Student: The target is a phage tail protein from a Nitrosopumilaceae archaeon, with this sequence: MSINGNEVLILADTDGAGTFAAVASQTEASIDESNDIIDQSSKDARERKVAAGRYEASVSFGALFVPTDAAFTALKAALRNGTKIKLREQEQGTPIHEYLAVITSMTRDYPDQDNATISLEAAVDGAVTVI

The starting minibinder is: SPPSPYIAQFKRIVKKLPKKILRIVNNYNKAANKRDPKAMEKAIEELEKAVEESDLDEESKRFLRRQIRGFKQFLEMIKEQLAQ

Computed backbone of the complex, before any changes:
């Protein structure tokens, strides 16, 4: 992911039919991707040979959330029901990536009646689709 | 898996924000909840000014500038939704 200062918003499919919305006041998302390494080296060669193994990705963001927010409601439901939810990455109004995810954690802090914060983490299920 | 560094930064910075900045963010959140783009825009402008006038360290100011860009993107989404 580029880190040139552009904001990336995470949108959630709120109805399972492609109605995407974002949590208000969210931070720029952090997306981590990696592959395991499979060693393919031969006993007859000095040089290491490798192949890509298991792909994995995760996403996280924080927000000063609004309780009646449709995206927040959908993400909370997905966490509590253990259901997959489609997420979309949007950069400066342009959708760039889309994938299914499992919400792995959501922390909600209420420092006073008018302020709430959330911290959300999700594991990508399968592949990231470029759009 | 371990928490994202961005989440840890978010939590640390929010704890040290001045009351003035928190009030303006609250005004933005209330406006967003009511889907009132004029009030959202006013709160964003007030937040920009308050951040630059504050005594916050540069890490905190950069964080809030990123938040402001996100607020502007959300505002544009709301405007588009209301125009339909």
């Amino acid at each position: 992911m580029s880190i040139n200062g552009n904001e990336v918003l995470i949108l959630a499919d709120t109805d399972g039919a492609g109605t995407f919305a974002a949590v208000a006041s969210q931070t720029e998302a952090s997306i981590d991707e990696s592959n395991d390494i499979i060693d393919q080296s031969s006993k007859d060669a000095r040089e290491r040979k490798v192949a890509a193994g298991r792909y994995e990705a995760s996403v996280s963001f924080g927000a000063l959330f609004v309780p009646t927010d449709a995206a927040f409601t959908a993400l909370k439901a997905a966490l509590r029901n253990g259901t997959k939810i489609k997420l979309r990455e949007q950069e400066q109004g342009t959708p760039i990536h889309e994938y299914l995810a499992v919400i792995t954690s959501m922390t909600r802090d209420y420092p006073d009646q008018d302020n709430a914060t959330i911290s959300l983490e999700a594991a990508v299920d399968g592949a990231v689709t470029v759009i | 898996s371990p928490p994202s560094p961005y989440i840890a930064q978010f939590k640390r910075i929010v704890k040290k924000l001045p009351k003035k900045i928190l009030r303006i963010v609250n005004n933005y959140n209330k406006a967003a909840n009511k889907r009132d783009p004029k009030a959202m825009e006013k709160a964003i402008e007030e937040l920009e000014k308050a951040v630059e006038e504050s005594d916050l360290d540069e890490e905190s100011k950069r964080f809030l500038r990123r938040q402001i860009r996100g607020f502007k993107q959300f505002l544009e989404m709301i405007k588009e939704q209301l125009a339909q």

Tutor: All structures and outcomes here are computer predictions rather than measurements, and real binding may differ.

Student: What happens with the binder replacements Asn33 to Leu and Arg69 to Tyr?

Tutor: Asn33, in helix 2, touches target Val66 and hydrogen-bonds to Thr68, while Arg69, in helix 4, forms a salt bridge with target Glu7. Predicted binding is about the same. Leu33 only grazes those neighbors, and Tyr69 lies against target Glu7 and Gln92. New contacts elsewhere may offset the lost polar bonds.

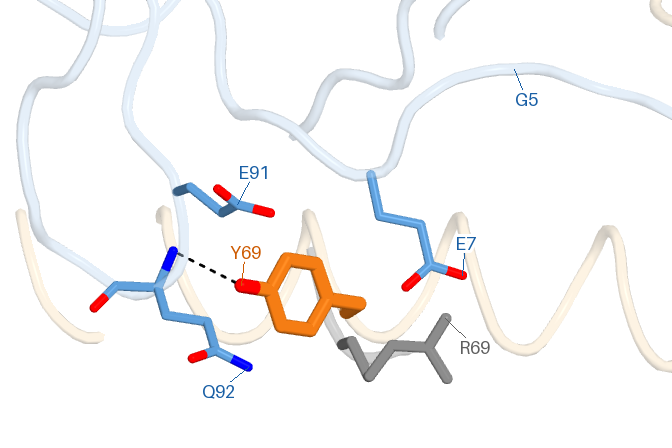
Arg69 to Tyr near target Glu7 and Gln92, with the old side chain gray, the new one orange and target residues blue. Throughout, dashed lines are the polar contacts of just the one model drawn; the description keeps to bonds found in a majority of the models.

Student: And Pro2 to His with Pro3 to His, in the binder's opening loop?

Tutor: Pro2 has no lasting target contact, and Pro3 just brushes target Glu121. Computed binding hardly moves. The histidines are similarly detached, so this tip probably contributes little.

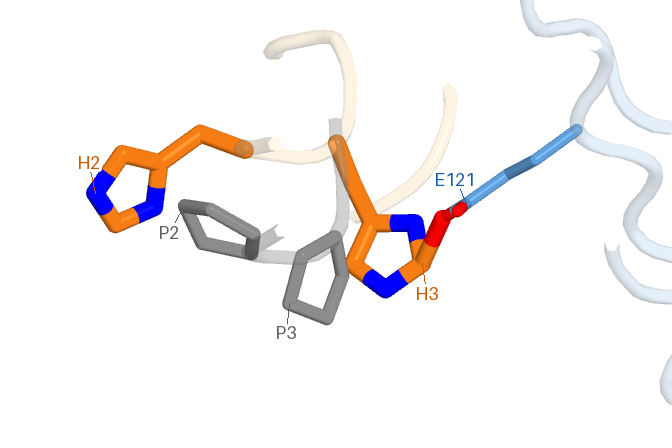
Pro2 to His and Pro3 to His, with target Glu121.

Student: What about Arg69 to His alone, replacing the partner of target Glu7?

Tutor: Affinity is expected to stay similar. The shorter, mostly neutral histidine only skims target Asn6, suggesting that the salt bridge is dispensable.

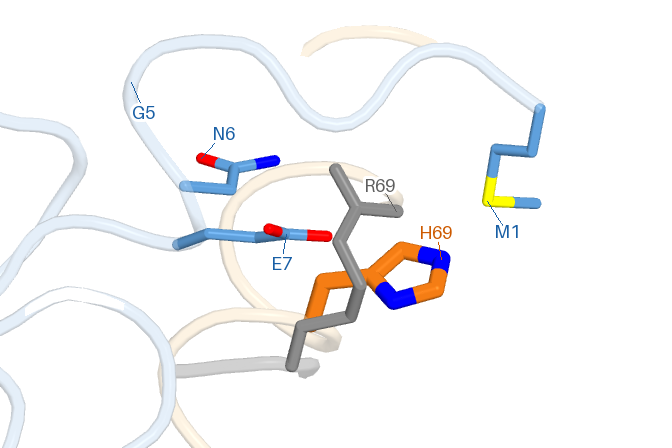
Arg69 to His near target Asn6 and Glu7.

Student: How does Phe10 to Val fare, in binder helix 1?

Tutor: Phe10 rests on target Thr27, Gly62, Ala63 and Thr117. The replacement is predicted to impair binding, and no reliable bound arrangement emerges. Those small target residues probably leave room for a broad ring that valine cannot fill. The starting sequence remains the working design.

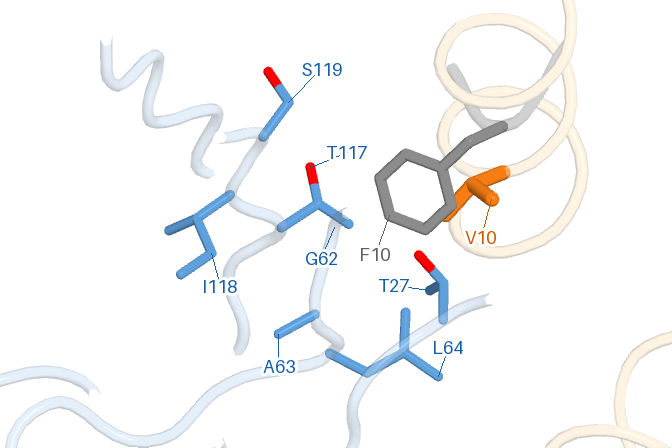
Phe10 to Val near target Thr27, Gly62, Ala63 and Thr117.

Student: Next door is Lys11 to Glu. What does that do?

Tutor: Lys11 only lightly touches target Thr107 and Ser119. Computed binding goes down, and the binder's placement becomes uncertain. Such faint contacts don't explain this, but target Asp109 is nearby and may repel a glutamate.

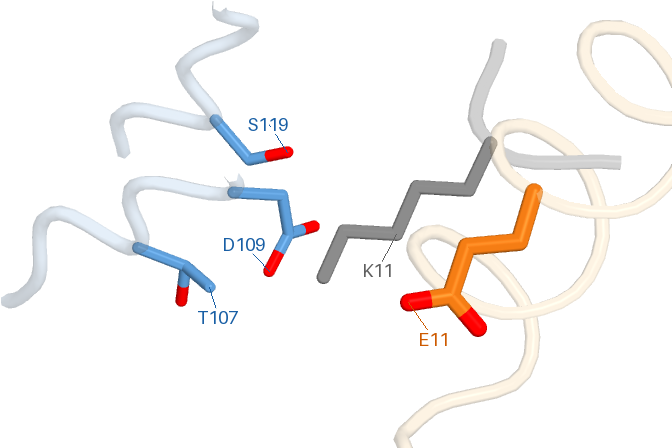
Lys11 to Glu near target Thr107, Asp109 and Ser119, with the variant laid onto the earlier design's pose.

Student: What about Phe63 to Asn with Gln73 to Tyr, both in binder helix 4?

Tutor: Phe63 leans on target Thr27, and Gln73 grazes target Glu7, Leu9, Gln90, Gln92 and Gly93. Predicted binding is essentially unchanged. The binder shifts, Asn63 makes no lasting contact, and Tyr73 meets target Leu9 and hydrogen-bonds to Gln90. Gains and losses may cancel.

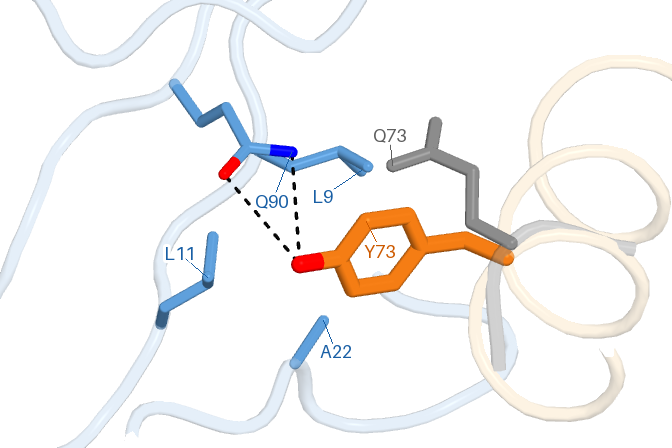
Gln73 to Tyr near target Leu9 and Gln90, with the old binder laid onto the new pose.

Student: And Pro2 to Ala, where the proline has no regular target partner?

Tutor: This candidate is expected to bind about as well as the working design. Alanine finds no partner either, which fits a position outside the interface.

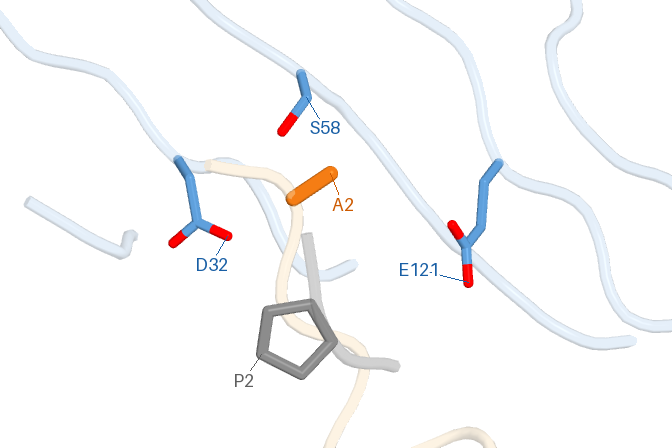
Pro2 to Ala near target Asp32, Ser58 and Glu121, with the old binder laid onto the new pose.

Student: What follows from Ser4 to Leu with Ile7 to Val?

Tutor: Ser4, in the opening loop, hydrogen-bonds to target Ser60, and Ile7, in helix 1, sits against target Ser60, Phe61 and Ser119. The pair is expected to reduce affinity, and the complex has no dependable arrangement. Leucine lacks serine's hydroxyl and valine has less reach than isoleucine, so either could be responsible.

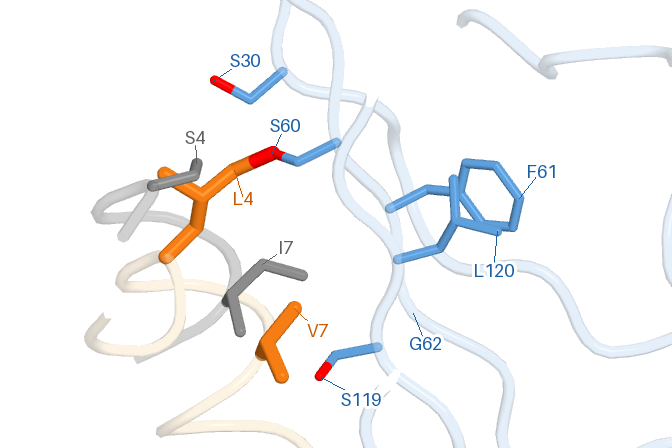
Ser4 to Leu and Ile7 to Val near target Ser60, Phe61 and Ser119.

Student: How about Asn29 to Ser with Phe71 to Met?

Tutor: Asn29, in helix 2, hydrogen-bonds to target Ser25 and touches Val66. Phe71, in helix 4, also lies on target Ser25. Computed binding stays level. Ser29 preserves asparagine's contacts, while Met71 loses touch with the target. A new hydrogen bond from binder Gln67 to the target's Ser25 backbone may compensate.

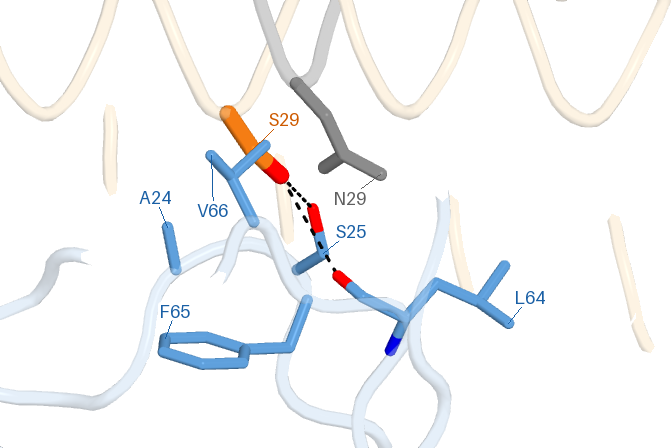
Asn29 to Ser near target Ser25 and Val66.

Student: What does Phe10 to Asp do, where the ring covers target Gly62 and its neighbors?

Tutor: Predicted binding is weaker, with no trustworthy placement of the binder. Aspartate is small, like valine, and also brings a charge that is probably costly to bury here.

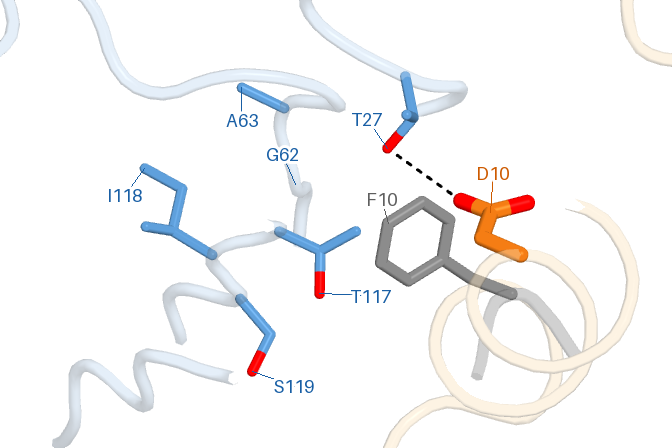
Phe10 to Asp near target Thr27, Gly62, Ala63 and Thr117.

Student: And Phe10 to Ala, Arg66 to Lys and Gln73 to Tyr together?

Tutor: Phe10 covers that same patch, Arg66 in helix 4 brushes target Glu7 and Glu28, and Gln73 lightly meets the area around target Gln92. The candidate is expected to be a weaker binder, and its position is unresolved. Losing the Phe10 ring is the likeliest cause, given the single replacements there, though this combination cannot isolate it.

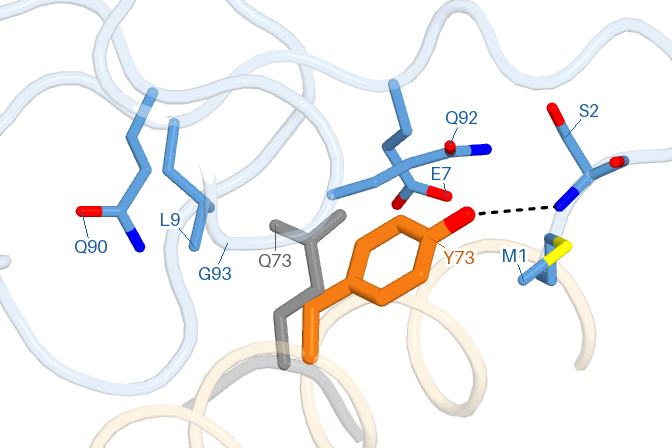
Gln73 to Tyr near target Glu7, Leu9, Gln90 and Gln92.

Student: What about Pro3 to Lys with Lys11 to Gln?

Tutor: Pro3 skims target Glu121, and Lys11 skims target Thr107 and Ser119. Little change in affinity is expected. Lys3 stays peripheral, while Gln11 hydrogen-bonds to target Ser119. Since neutral glutamine is tolerated here, glutamate's trouble probably came from its negative charge.

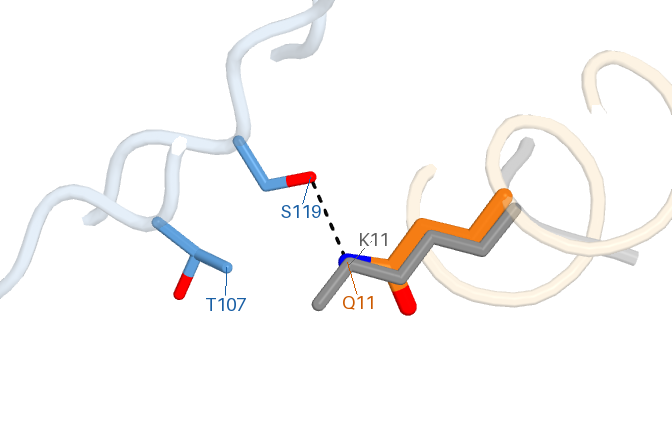
Lys11 to Gln near target Thr107 and Ser119.

Student: What happens with Phe74 to Tyr, in binder helix 4?

Tutor: Phe74 lies over target Ala22 and Ala24. The replacement is predicted to improve binding, and this becomes the working design. Tyr74 rests on target Leu9 and Ala22 and hydrogen-bonds to the Ala22 backbone. It likely benefits from keeping a ring for the nonpolar surface while adding a hydroxyl for the exposed backbone. Binder Asn29 also gains a bond to the target's Leu64 backbone.

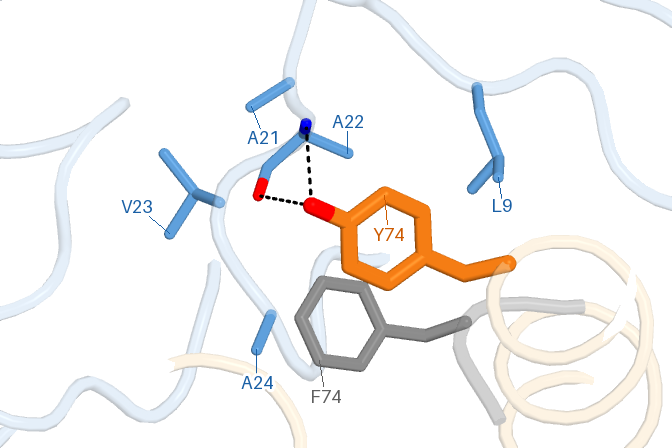
Phe74 to Tyr near target Leu9, Ala22 and Ala24.

Student: On that background, what about Ile7 to Leu, Asn29 to Gln and Phe63 to Tyr?

Tutor: Ile7 contacts target Ser60, Phe61 and Ser119. Asn29 touches target Ala24 and Val66 and bonds to Ser25 and the Leu64 backbone, while Phe63 now only grazes target Thr27. Computed binding goes down, so the working design stands. Gln29 keeps the hydrogen bonds and Tyr63 remains marginal, but Leu7 holds only target Ser119. Isoleucine's shape may matter, although no candidate changes it alone.

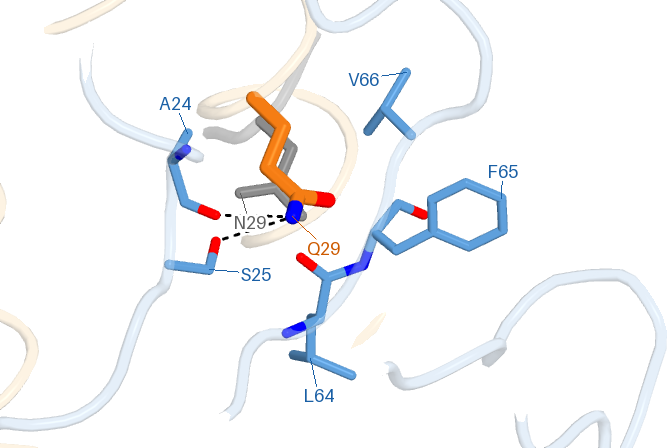
Asn29 to Gln near target Ala24, Ser25, Leu64 and Val66.

Student: And Leu22 to Ile, Asn29 to Ala and Phe71 to Trp?

Tutor: Leu22, in helix 2, sits on target Leu64 and Asn115. Asn29 bonds to target Ser25 and Leu64, and Phe71 lies against target Ser25. Predicted binding is stronger, and the working design takes on all three. Ile22 meets target Asp114, and Ala29 gives up the hydrogen bonds. Trp71 stays on target Ser25 and bonds to the Gln26 backbone, which its ring NH allows. Binder Lys11 and Arg66 also form salt bridges with target Asp109 and Glu7, respectively. The credit can't be divided, but Asn29's bonds appear expendable.

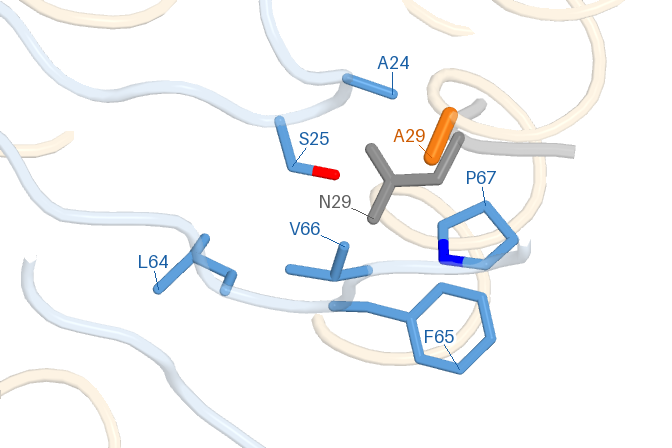
Asn29 to Ala near target Ala24, Ser25 and Phe65.

Student: What does Tyr6 to Leu do, in binder helix 1?

Tutor: In the working design, Tyr6 rests against target Glu28. The replacement is expected to enhance affinity and is carried forward. Leu6 touches both target Thr27 and Glu28, although binder Phe10 loses contact with target Leu64. A compact nonpolar side chain may fit this spot more comfortably, but the contacts only partly explain the gain.

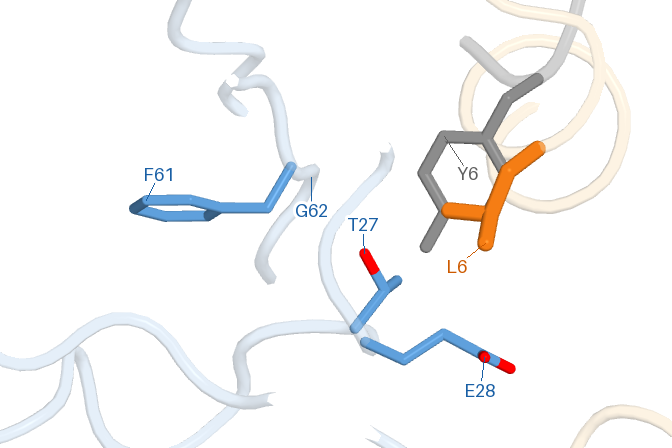
Tyr6 to Leu near target Thr27 and Glu28.

Student: How about Arg35 to Ser with Gln73 to Tyr?

Tutor: Arg35, in a binder loop, brushes target Phe20 and Ala21, while Gln73 now touches target Gln92 and hydrogen-bonds to its backbone. Computed binding goes up, and both replacements join the working design. Ser35 has no lasting contact, and Tyr73 lies across target Gln92 and Gly93, where glycine plausibly leaves room for a flat ring. Tyr73 brought no net gain in earlier combinations, so the background or the removal of Arg35 may matter.

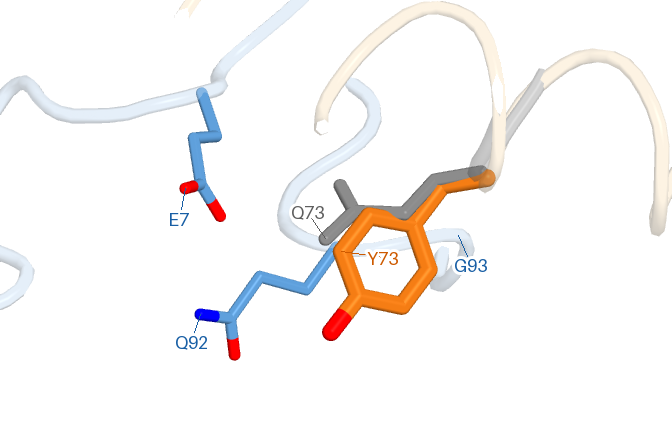
Gln73 to Tyr near target Gln92 and Gly93.

Student: Which design is best overall?

Tutor: That last candidate, whose predicted binding is far stronger than the starting design's, with a confidently modelled interface. It carries Tyr6 to Leu, Leu22 to Ile, Asn29 to Ala, Arg35 to Ser, Phe71 to Trp, Gln73 to Tyr and Phe74 to Tyr.

Its sequence is: SPPSPLIAQFKRIVKKLPKKIIRIVNNYAKAANKSDPKAMEKAIEELEKAVEESDLDEESKRFLRRQIRGWKYYLEMIKEQLAQ

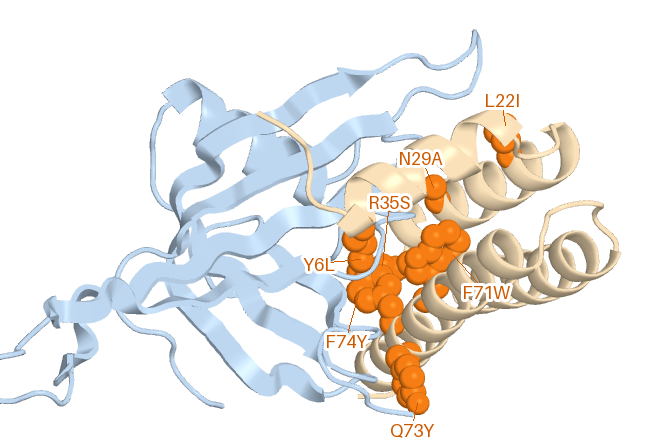
The final complex, with the target pale blue, the binder pale orange and side chains that differ from the start as orange spheres.

Student: So what does this target want from a binder?

Tutor: In binder helix 1, the predictions favor a large ring, Phe10, over target Gly62, Ala63 and Thr117. Beside it they favor Ile7 against target Phe61 and Ser119, Leu6 by target Glu28, and lysine or neutral glutamine at position 11.

In helix 4, they favor aromatics that can also hydrogen-bond to the target's backbone: Tyr74 at target Ala22 and, less certainly, Trp71 at target Gln26. Tyr73 over target Gln92 and Gly93 suits the final combination. Helix 2 adds contacts around target Leu64, Phe65 and Asn115, and a small residue suffices at binder position 29. Binder positions 2, 3 and 69 appear tolerant.

The predictions argue against a small or charged replacement for Phe10 and against negative charge at position 11, near target Asp109. They also suggest caution with Ser4 and Ile7, whose replacements accompany weaker computed binding but never appear alone.